# Designing a minibinder for a serine/threonine protein phosphatase from Psychrobacter frigidicola

Target sequence: MTKDTKLATETATQFTAEQVDVEQIDSDNGIDLAAILKPYHRPDDNNIVSGALDEGKVAALALAGVEVVINLQPDSELDFDEATAVKQAGMQYEQLPIAGADDLKQINMLAFDSLLRQYHGKKIAMHCKSGSRVGAAMALRAGWLRGRKMETAMERGHRYGLTEMFEQEVHNRLLVPR

Starting binder sequence: QNPIYSEAEARKMLEKFQRNIEELSAEGLDVSELVDAYEKVYEAFMNGDLGEELDRLIERFGDILEEILDRR

In silico complex, binder last:
């Protein structure tokens, strides 16, 4: 077996397996966000998706160099003053409440898109209770606002935390042209 | 050999891509890379491709368009 064959195999494995990502930890200032955030999704270097935060997790995001926190939970789901905690940690804070499937509608996706465009190029943490609403919003943004085909929009949603909770609802919404 | 698009769907997508280019060009944005991507989709379609190669080129057009819209 040659080095080239061995290296190619290792590269493919790195994209598909749970493994310690030393490069990601280094880029996060030595903070192991994958061990701290529950759940945790990392679609790329600038985008982190997680479930609900607490004071400790907010501090970890700031130490990791996150610049913006976007919270999709309504106030009724929060058990601490997240806005104050995020701002005191030196990050920008945005809230766009999406309480459930009924809020997965075009006006909210336009607002979500506006936030992502405003912070384009920044290191962003997005969250809800479980991350699935973030994934749903990303899928609808891709399909409705970027014209991406169903397969591409759904795959993007999964990378950003879309789970069984909203998968069928998102698929059904994407079947309707915008 | 497995089509992904009907001829009608592909034609409709090409028309949409032209409108995207026209609109962004009218806004003064640099659409040169988008035009290059469009030409490849158009060429593949005219050669009768309705499968994976056409889909790959369509997705590349989508990626470039999305980059422009995200920065706008």
């Amino acid at each position: 077996m040659t080095k080239d064959t061995k290296l190619a195999t290792e590269t493919a494995t790195q994209f598909t397996a749970e493994q310690v990502d030393v490069e990601q930890i280094d880029s996060d200032n030595g903070i192991d966000l994958a061990a701290i955030l529950k759940p945790y999704h990392r679609p790329d270097d600038n985008n982190i998706v997680s479930g609900a935060l607490d004071e400790g997790k907010v501090a970890a995001l700031a130490l990791a160099g996150v610049e913006v926190v976007i919270n999709l939970q309504p106030d009724s789901e929060l058990d601490f003053d997240e806005a104050t905690a995020v701002k005191q940690a030196g990050m920008q804070y945005e809230q766009l409440p999406i309480a459930g499937a009924d809020d997965l509608k075009q006006i909210n996706m336009l607002a979500f898109d506006s936030l992502l465009r405003q912070y384009h190029g920044k290191k962003i943490a997005m969250h809800c209770k479980s991350g699935s609403r973030v994934g749903a919003a990303m899928a609808l943004r891709a399909g409705w606002l970027r014209g991406r085909k169903m397969e591409t929009a759904m795959e993007r949603g999964h990378r950003y935390g879309l789970t069984e909770m909203f998968e069928q609802e998102v698929h059904n919404r994407l079947l309707v042209p915008r | 050999q497995n089509p992904i698009y009907s001829e009608a769907e592909a034609r409709k997508m090409l028309e949409k891509f032209q409108r995207n280019i026209e609109e962004l060009s009218a806004e003064g944005l640099d659409v040169s890379e988008l035009v290059d991507a469009y030409e490849k989709v158009y060429e593949a379609f005219m050669n009768g491709d309705l499968g994976e190669e056409l889909d790959r080129l369509i997705e590349r057009f989508g990626d470039i368009l999305e980059e422009i819209l995200d920065r706008r």

Every structure here, and every gain or loss in binding, is a computational estimate rather than a measurement.

## 1. Methionine 13 to tyrosine

Would leaving methionine 13 to tyrosine off the panel mean missing a better binder?

Prediction: Yes, it binds better, and this becomes the working design.

Met13, in the binder's first helix, has no steady contact with the target. Tyrosine packs against target Lys149 and hydrogen bonds to the backbone of target Met150, probably because it pairs a broad ring with a hydroxyl. The pose also shifts: binder Lys12 and Arg19 reach target Pro177 and Arg178, while binder Asp70 and Arg71 leave target Arg141 and His120. The gain may owe something to this repositioning.

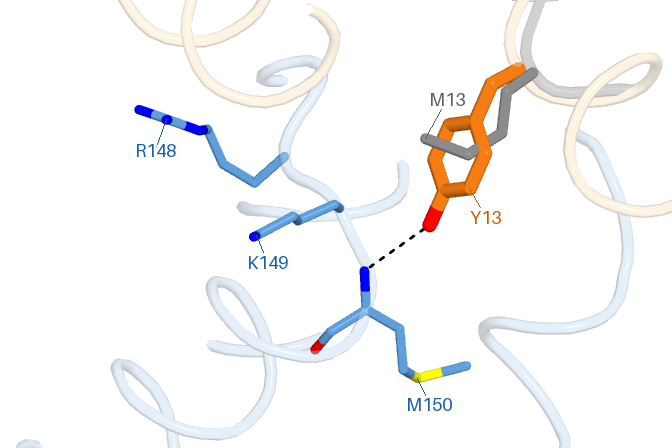
Methionine 13 to tyrosine beside target Arg148, Lys149 and Met150, with the old binder laid onto the new pose, the old side chain gray, the new one orange and target residues blue. Only one of the repeated predictions is pictured each time, with dashes for its possible hydrogen bonds; the description keeps to bonds found in a majority of the models.

## 2. Leucine 65 to glutamine

How would leucine 65 to glutamine change the binder's engagement with the target?

Prediction: It strengthens engagement, and the working design now carries Tyr13 and Gln65.

Leu65, in the third helix, only grazes target Arg146 and Gly147. Glutamine packs against Arg146 and hydrogen bonds to the target backbone at Leu145 and Gly147. An amide seems to suit this exposed backbone, to which leucine's side chain cannot hydrogen bond. Elsewhere, binder Lys16 gains a hydrogen bond to the backbone of target Arg148, and binder Glu23 forms a salt bridge with target Arg178.

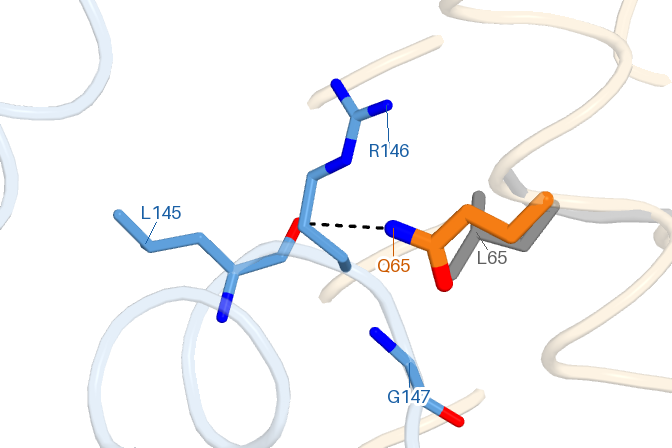
Leucine 65 to glutamine, with target Leu145, Arg146 and Gly147.

## 3. Glycine 62 to alanine

What does glycine 62 to alanine do to the binder's affinity?

Prediction: It lowers it sharply, so Gly62 stays.

Gly62, in the third helix, lightly brushes the target loop from Arg146 to Arg148. Alanine packs against Arg148, but the pose shifts. Binder Tyr13 loses its hold on target Lys149 and Met150, and binder Lys12 leaves target Pro177. Alanine usually favors a helix, yet here even a methyl group may keep the loop from sitting close.

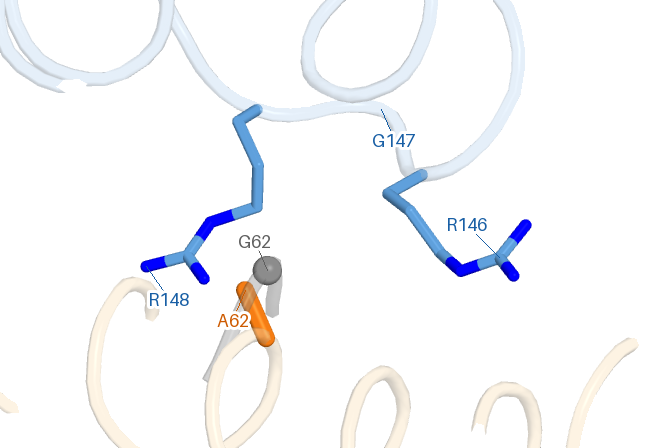
Glycine 62 to alanine, with target Arg146, Gly147 and Arg148.

## 4. Phenylalanine 17 to tyrosine

If you tried phenylalanine 17 to tyrosine, what outcome for binding would you anticipate?

Prediction: A large decline, and the working design keeps Phe17.

Phe17, in the first helix, rests on target Gly147, whereas tyrosine makes only glancing contact. Binder Lys16 also loses its hydrogen bond to target Arg148, and binder Glu23 its salt bridge with target Arg178. The added hydroxyl may not fit where the ring lies against the loop.

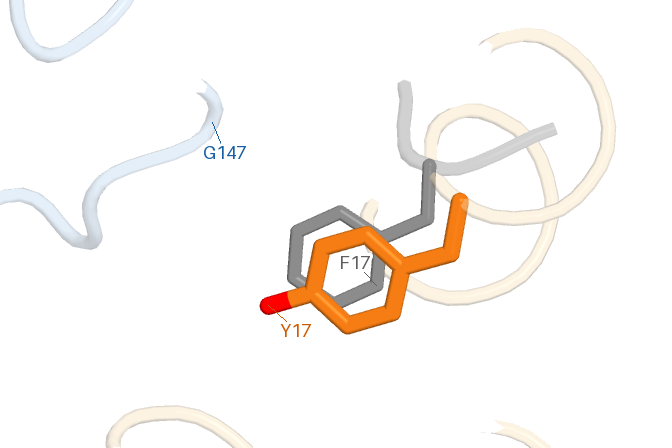
Phenylalanine 17 to tyrosine, with target Gly147.

## 5. Leucine 69 to tyrosine

Does leucine 69 to tyrosine improve binding?

Prediction: No, it makes binding much worse, and the mutation is set aside.

Leu69, late in the third helix, packs against target Arg146, whose side chain offers a nonpolar stretch below its charged tip. With tyrosine, the binder cannot be placed on the target with confidence, so there are no new contacts to compare. A rigid ring may fit this spot less well than leucine's branched chain.

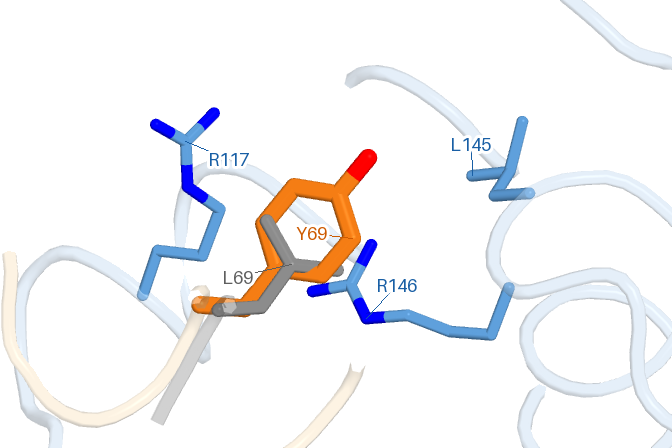
Leucine 69 to tyrosine, with target Arg117, Leu145 and Arg146.

## 6. Glutamate 66 to proline

Suppose glutamate 66 to proline were dropped from the panel. Would a better binder be missed?

Prediction: No, binding declines steeply, and Glu66 is kept.

Glu66, in the third helix, forms salt bridges with target Arg146, Arg148 and Arg156, and also packs against Arg146 and Arg148. The proline design has no reliable pose. Losing the negative charge among these arginines is a likely cause, and proline may also distort the helix.

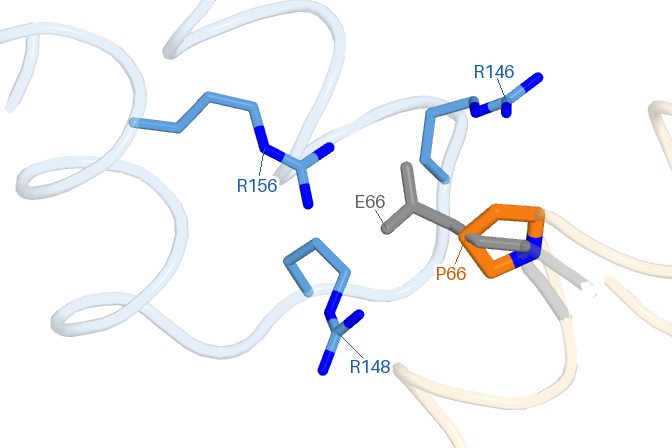
Glutamate 66 to proline, laid onto the earlier design's pose, with target Arg146, Arg148 and Arg156.

## 7. Lysine 16 to tryptophan

How would engagement with the target respond to lysine 16 to tryptophan?

Prediction: It weakens, so the working design retains Lys16.

From the first helix, Lys16 hydrogen bonds to the target backbone at Gly143 and Arg148. Tryptophan replaces those bonds with packing against target Gly143, Gly147 and Arg148. Binder Glu27 also loses its salt bridge with target Arg117, and binder Gln65 its bond to target Leu145. The extra packing apparently fails to repay the lost polar contacts.

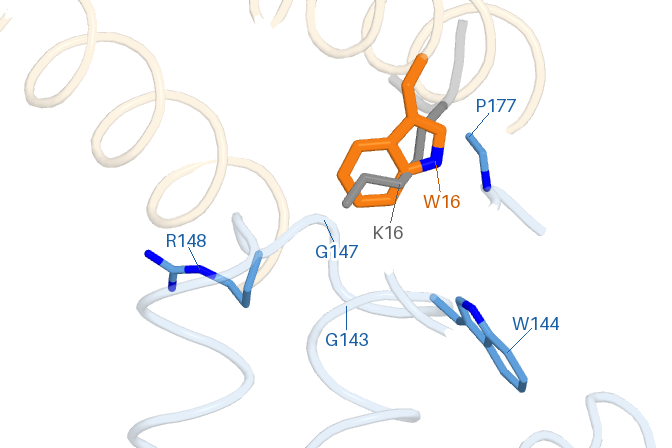
Lysine 16 to tryptophan, with target Gly143, Trp144, Gly147, Arg148 and Pro177.

## 8. Aspartate 63 to alanine

What happens to affinity with aspartate 63 to alanine?

Prediction: It falls a long way, and Asp63 remains.

Asp63, in the third helix, forms a salt bridge with target Arg148, as do binder Glu59 and Glu66. Alanine has neither the charge nor the reach to do so, and no trustworthy pose emerges. The neighboring acids seem unable to cover for it.

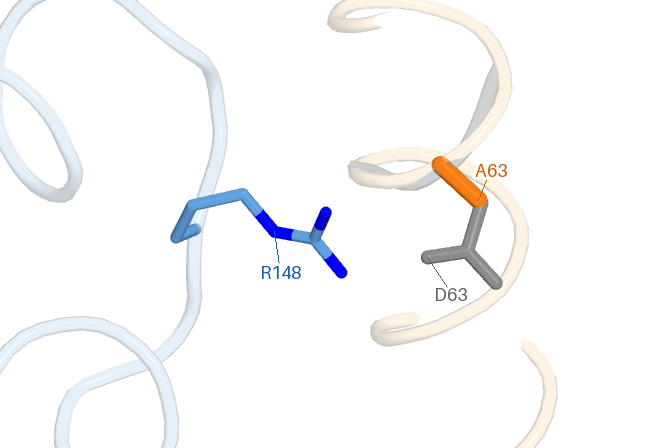
Aspartate 63 to alanine, laid onto the earlier design's pose, with target Arg148.

## 9. Aspartate 63 to glutamine

What would you expect for binding if you tried aspartate 63 to glutamine?

Prediction: A large decline, leaving the working design unchanged.

Glutamine can hydrogen bond, but it is neutral and cannot replace the salt bridge from Asp63 to target Arg148. Again the binder's placement is uncertain. Together with the alanine result, this suggests that the position needs a negative charge, and that polarity alone is insufficient.

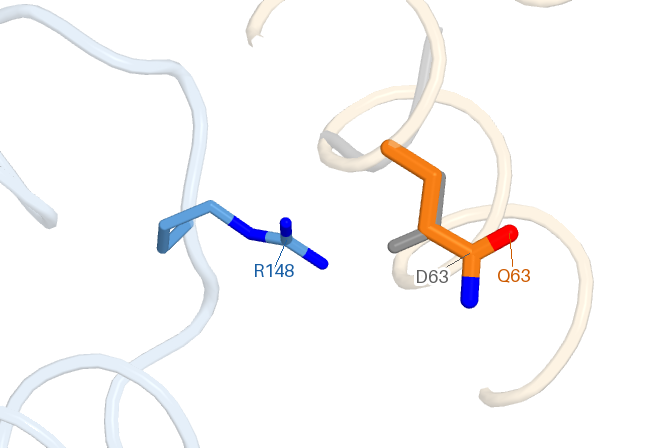
Aspartate 63 to glutamine, laid onto the earlier design's pose, with target Arg148.

## 10. Isoleucine 58 to tyrosine

Is binding improved by isoleucine 58 to tyrosine?

Prediction: No, it becomes far worse, so Ile58 stays.

In the third helix, isoleucine and tyrosine alike only skim target Lys149, so the local contacts do not explain the result. Binder Glu59 gains a salt bridge with that lysine, but binder Lys16 and Glu23 lose their bonds to target Arg148 and Arg178. The larger ring may disturb how the binder's helices sit together.

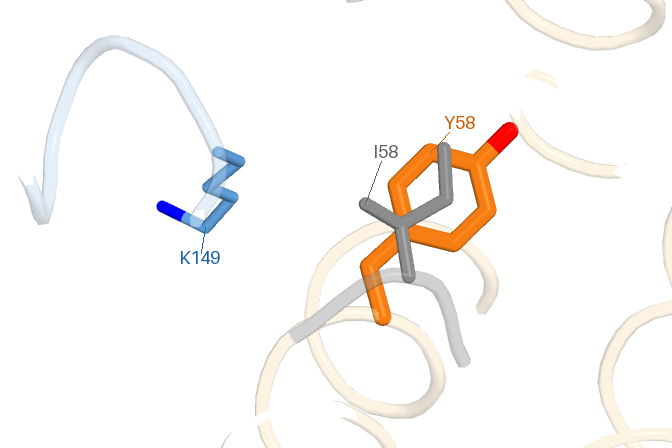
Isoleucine 58 to tyrosine, with target Lys149.

## 11. Aspartate 55 to glutamate

Would skipping aspartate 55 to glutamate mean passing over a better binder?

Prediction: No, binding drops heavily, and the mutation is not carried forward.

Asp55, in the third helix, forms a salt bridge with target Lys149. Glutamate keeps the charge and is just one carbon longer, yet the design yields no dependable pose. The extra length might misalign the salt bridge or bring the charge toward target Glu151, though neither can be confirmed without a pose.

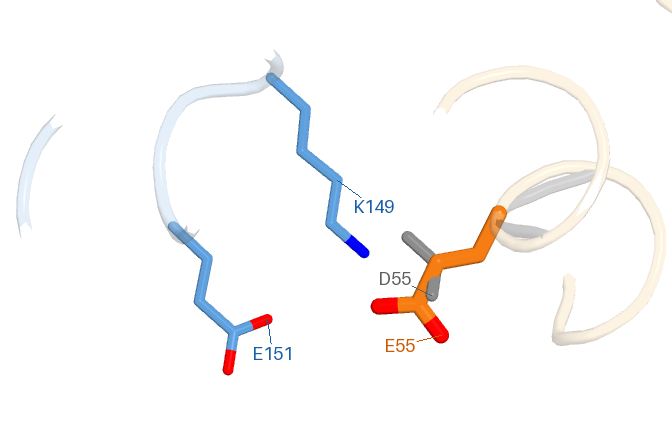
Aspartate 55 to glutamate, laid onto the earlier design's pose, with target Lys149 and Glu151.

## 12. Arginine 72 to glutamine

How would arginine 72 to glutamine alter engagement with the target?

Prediction: It strengthens engagement, and Gln72 joins Tyr13 and Gln65 in the working design.

This is the binder's last residue, just beyond the third helix. Arg72 has no steady target contact in the preceding working design, and neither does glutamine, so contacts offer no explanation. Removing a positive charge near an arginine-rich target surface may help, but that is conjecture.

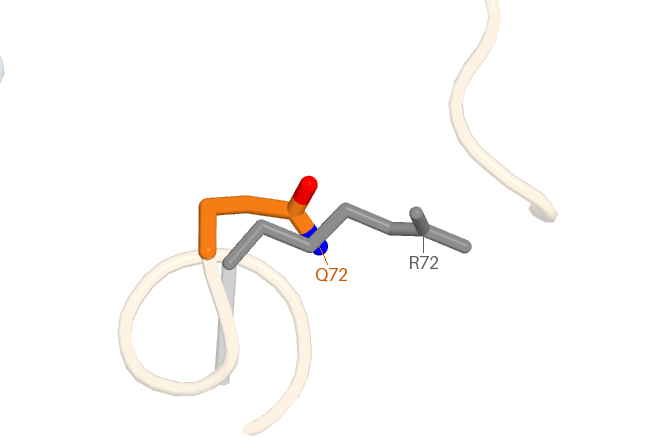
Arginine 72 to glutamine, with no target residue close enough to be drawn.

## 13. Leucine 69 to tryptophan

What effect does leucine 69 to tryptophan have on affinity?

Prediction: It lowers it greatly, and Leu69 is kept.

Tryptophan packs against target Arg146, as leucine does, and also reaches target Arg117. However, binder Glu66 loses its salt bridge with Arg146, and binder Glu59 loses its backbone hydrogen bond to target Arg148 and its packing on target Lys149. As with tyrosine, a ring seems a poor fit, here perhaps unsettling contacts further along the helix.

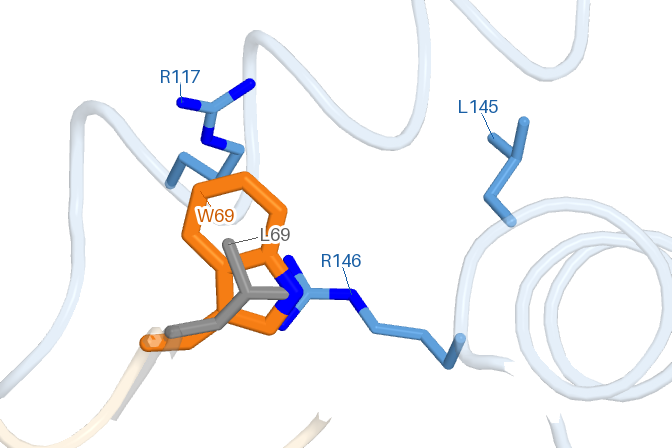
Leucine 69 to tryptophan, with target Arg117, Leu145 and Arg146.

## 14. Glutamate 66 to valine

If you put glutamate 66 to valine into the binder, what would you anticipate for binding?

Prediction: A steep decline, so Glu66 stays.

Valine is short and uncharged, and cannot reproduce glutamate's salt bridges with target Arg146, Arg148 and Arg156. Like the proline design, this one cannot be positioned reliably. Both mutations remove the charge, which is the simplest shared explanation, although both residues also suit a helix less well than glutamate.

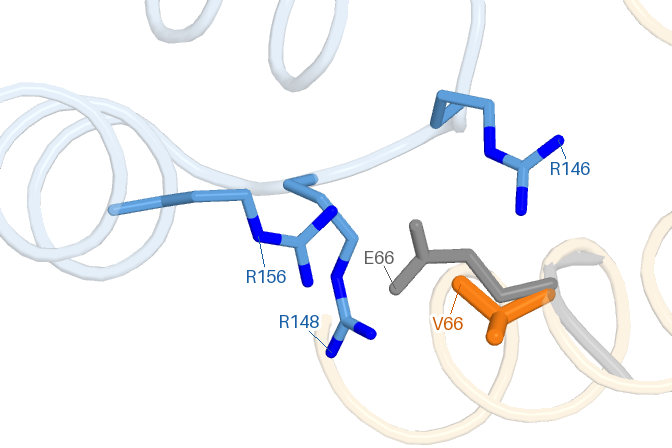
Glutamate 66 to valine, laid onto the earlier design's pose, with target Arg146, Arg148 and Arg156.

## 15. Aspartate 70 to glutamine

Does aspartate 70 to glutamine give better binding?

Prediction: No, it gives much worse binding, and the working design keeps Asp70.

Near the end of the third helix, Asp70 packs against target His120 and forms a salt bridge with target Arg146. Glutamine makes no lasting contact. Binder Glu66 also loses its bridge to Arg146, and binder Glu59 its backbone bond to target Arg148. Asp70 may hold Arg146 where Glu66 can reach it too.

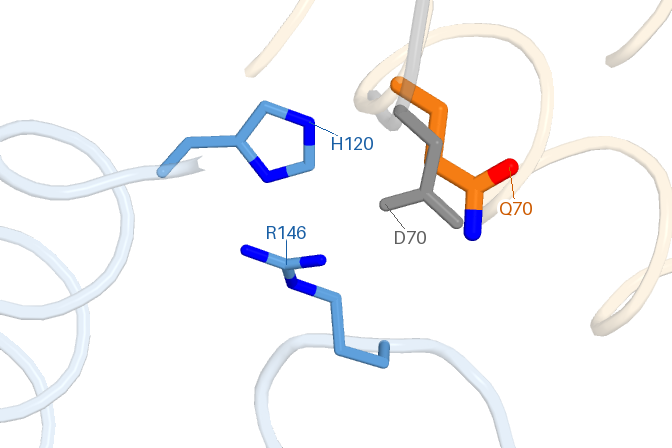
Aspartate 70 to glutamine, with target His120 and Arg146.

## 16. Aspartate 63 to glutamine, alongside Gln72

With Gln72 in place, would omitting aspartate 63 to glutamine mean missing a better binder?

Prediction: No, binding again declines sharply, and Asp63 is retained.

The mutation removes the acid that pairs with target Arg148, and once more no convincing pose results. The change at the binder's tail evidently does not ease the need for this charge.

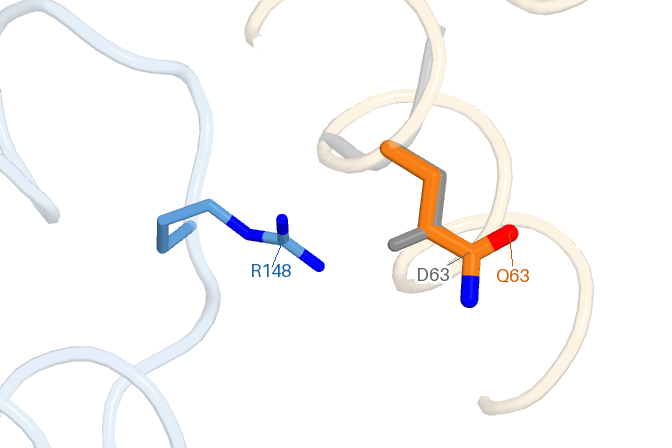
Aspartate 63 to glutamine, laid onto the earlier design's pose, with target Arg148.

## 17. Leucine 69 to histidine

How would leucine 69 to histidine affect the binder's engagement with the target?

Prediction: It weakens engagement greatly, so Leu69 stays.

Histidine replaces the leucine that packs against target Arg146, and the binder's position becomes uncertain. Its ring is smaller than those of tyrosine and tryptophan, so bulk alone is unlikely to explain the trouble at this position. Leucine's flexible, nonpolar shape may be what matters.

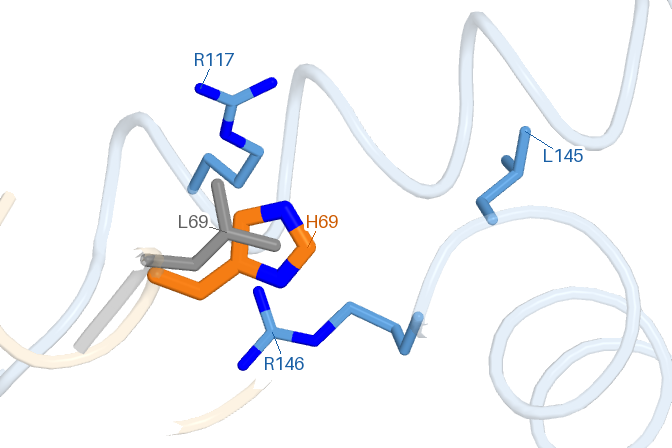
Leucine 69 to histidine, with target Arg117, Leu145 and Arg146.

## The best design

The best design is design 12, which combines methionine 13 to tyrosine, leucine 65 to glutamine and arginine 72 to glutamine. It is predicted to bind far better than the starting binder, with a confidently modelled interface.

Final binder sequence: QNPIYSEAEARKYLEKFQRNIEELSAEGLDVSELVDAYEKVYEAFMNGDLGEELDRLIERFGDIQEEILDRQ

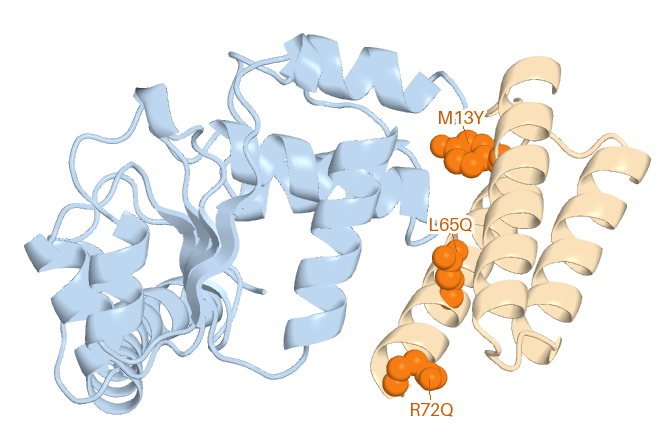
The whole final complex, with the target pale blue, the binder pale orange and the side chains that differ from the start as orange spheres.

## What this target wants from a binder

The predictions favor a row of acids on the binder's third helix, facing the target's positively charged loop from Arg146 to Lys149. Binder Asp55 pairs with target Lys149, Glu59 and Asp63 with target Arg148, Glu66 with target Arg146, Arg148 and Arg156, and Asp70 with target Arg146. Glu59 is never mutated, so its role rests on contacts alone.

They also favor side chains that hydrogen bond to the target's backbone, namely binder Tyr13, Lys16 and Gln65. Close packing appears to call for phenylalanine at binder position 17, glycine at 62 and leucine at 69. Glutamine is preferred to arginine at 72, for reasons that remain unclear.

The predictions argue against neutral replacements at binder positions 63, 66 and 70, a longer acid at 55, added bulk at 16, 17, 58 and 62, and aromatic rings at 69. A new contact is worth judging by the whole interface, since several designs gain packing at one spot, lose bonds elsewhere and are predicted to bind worse.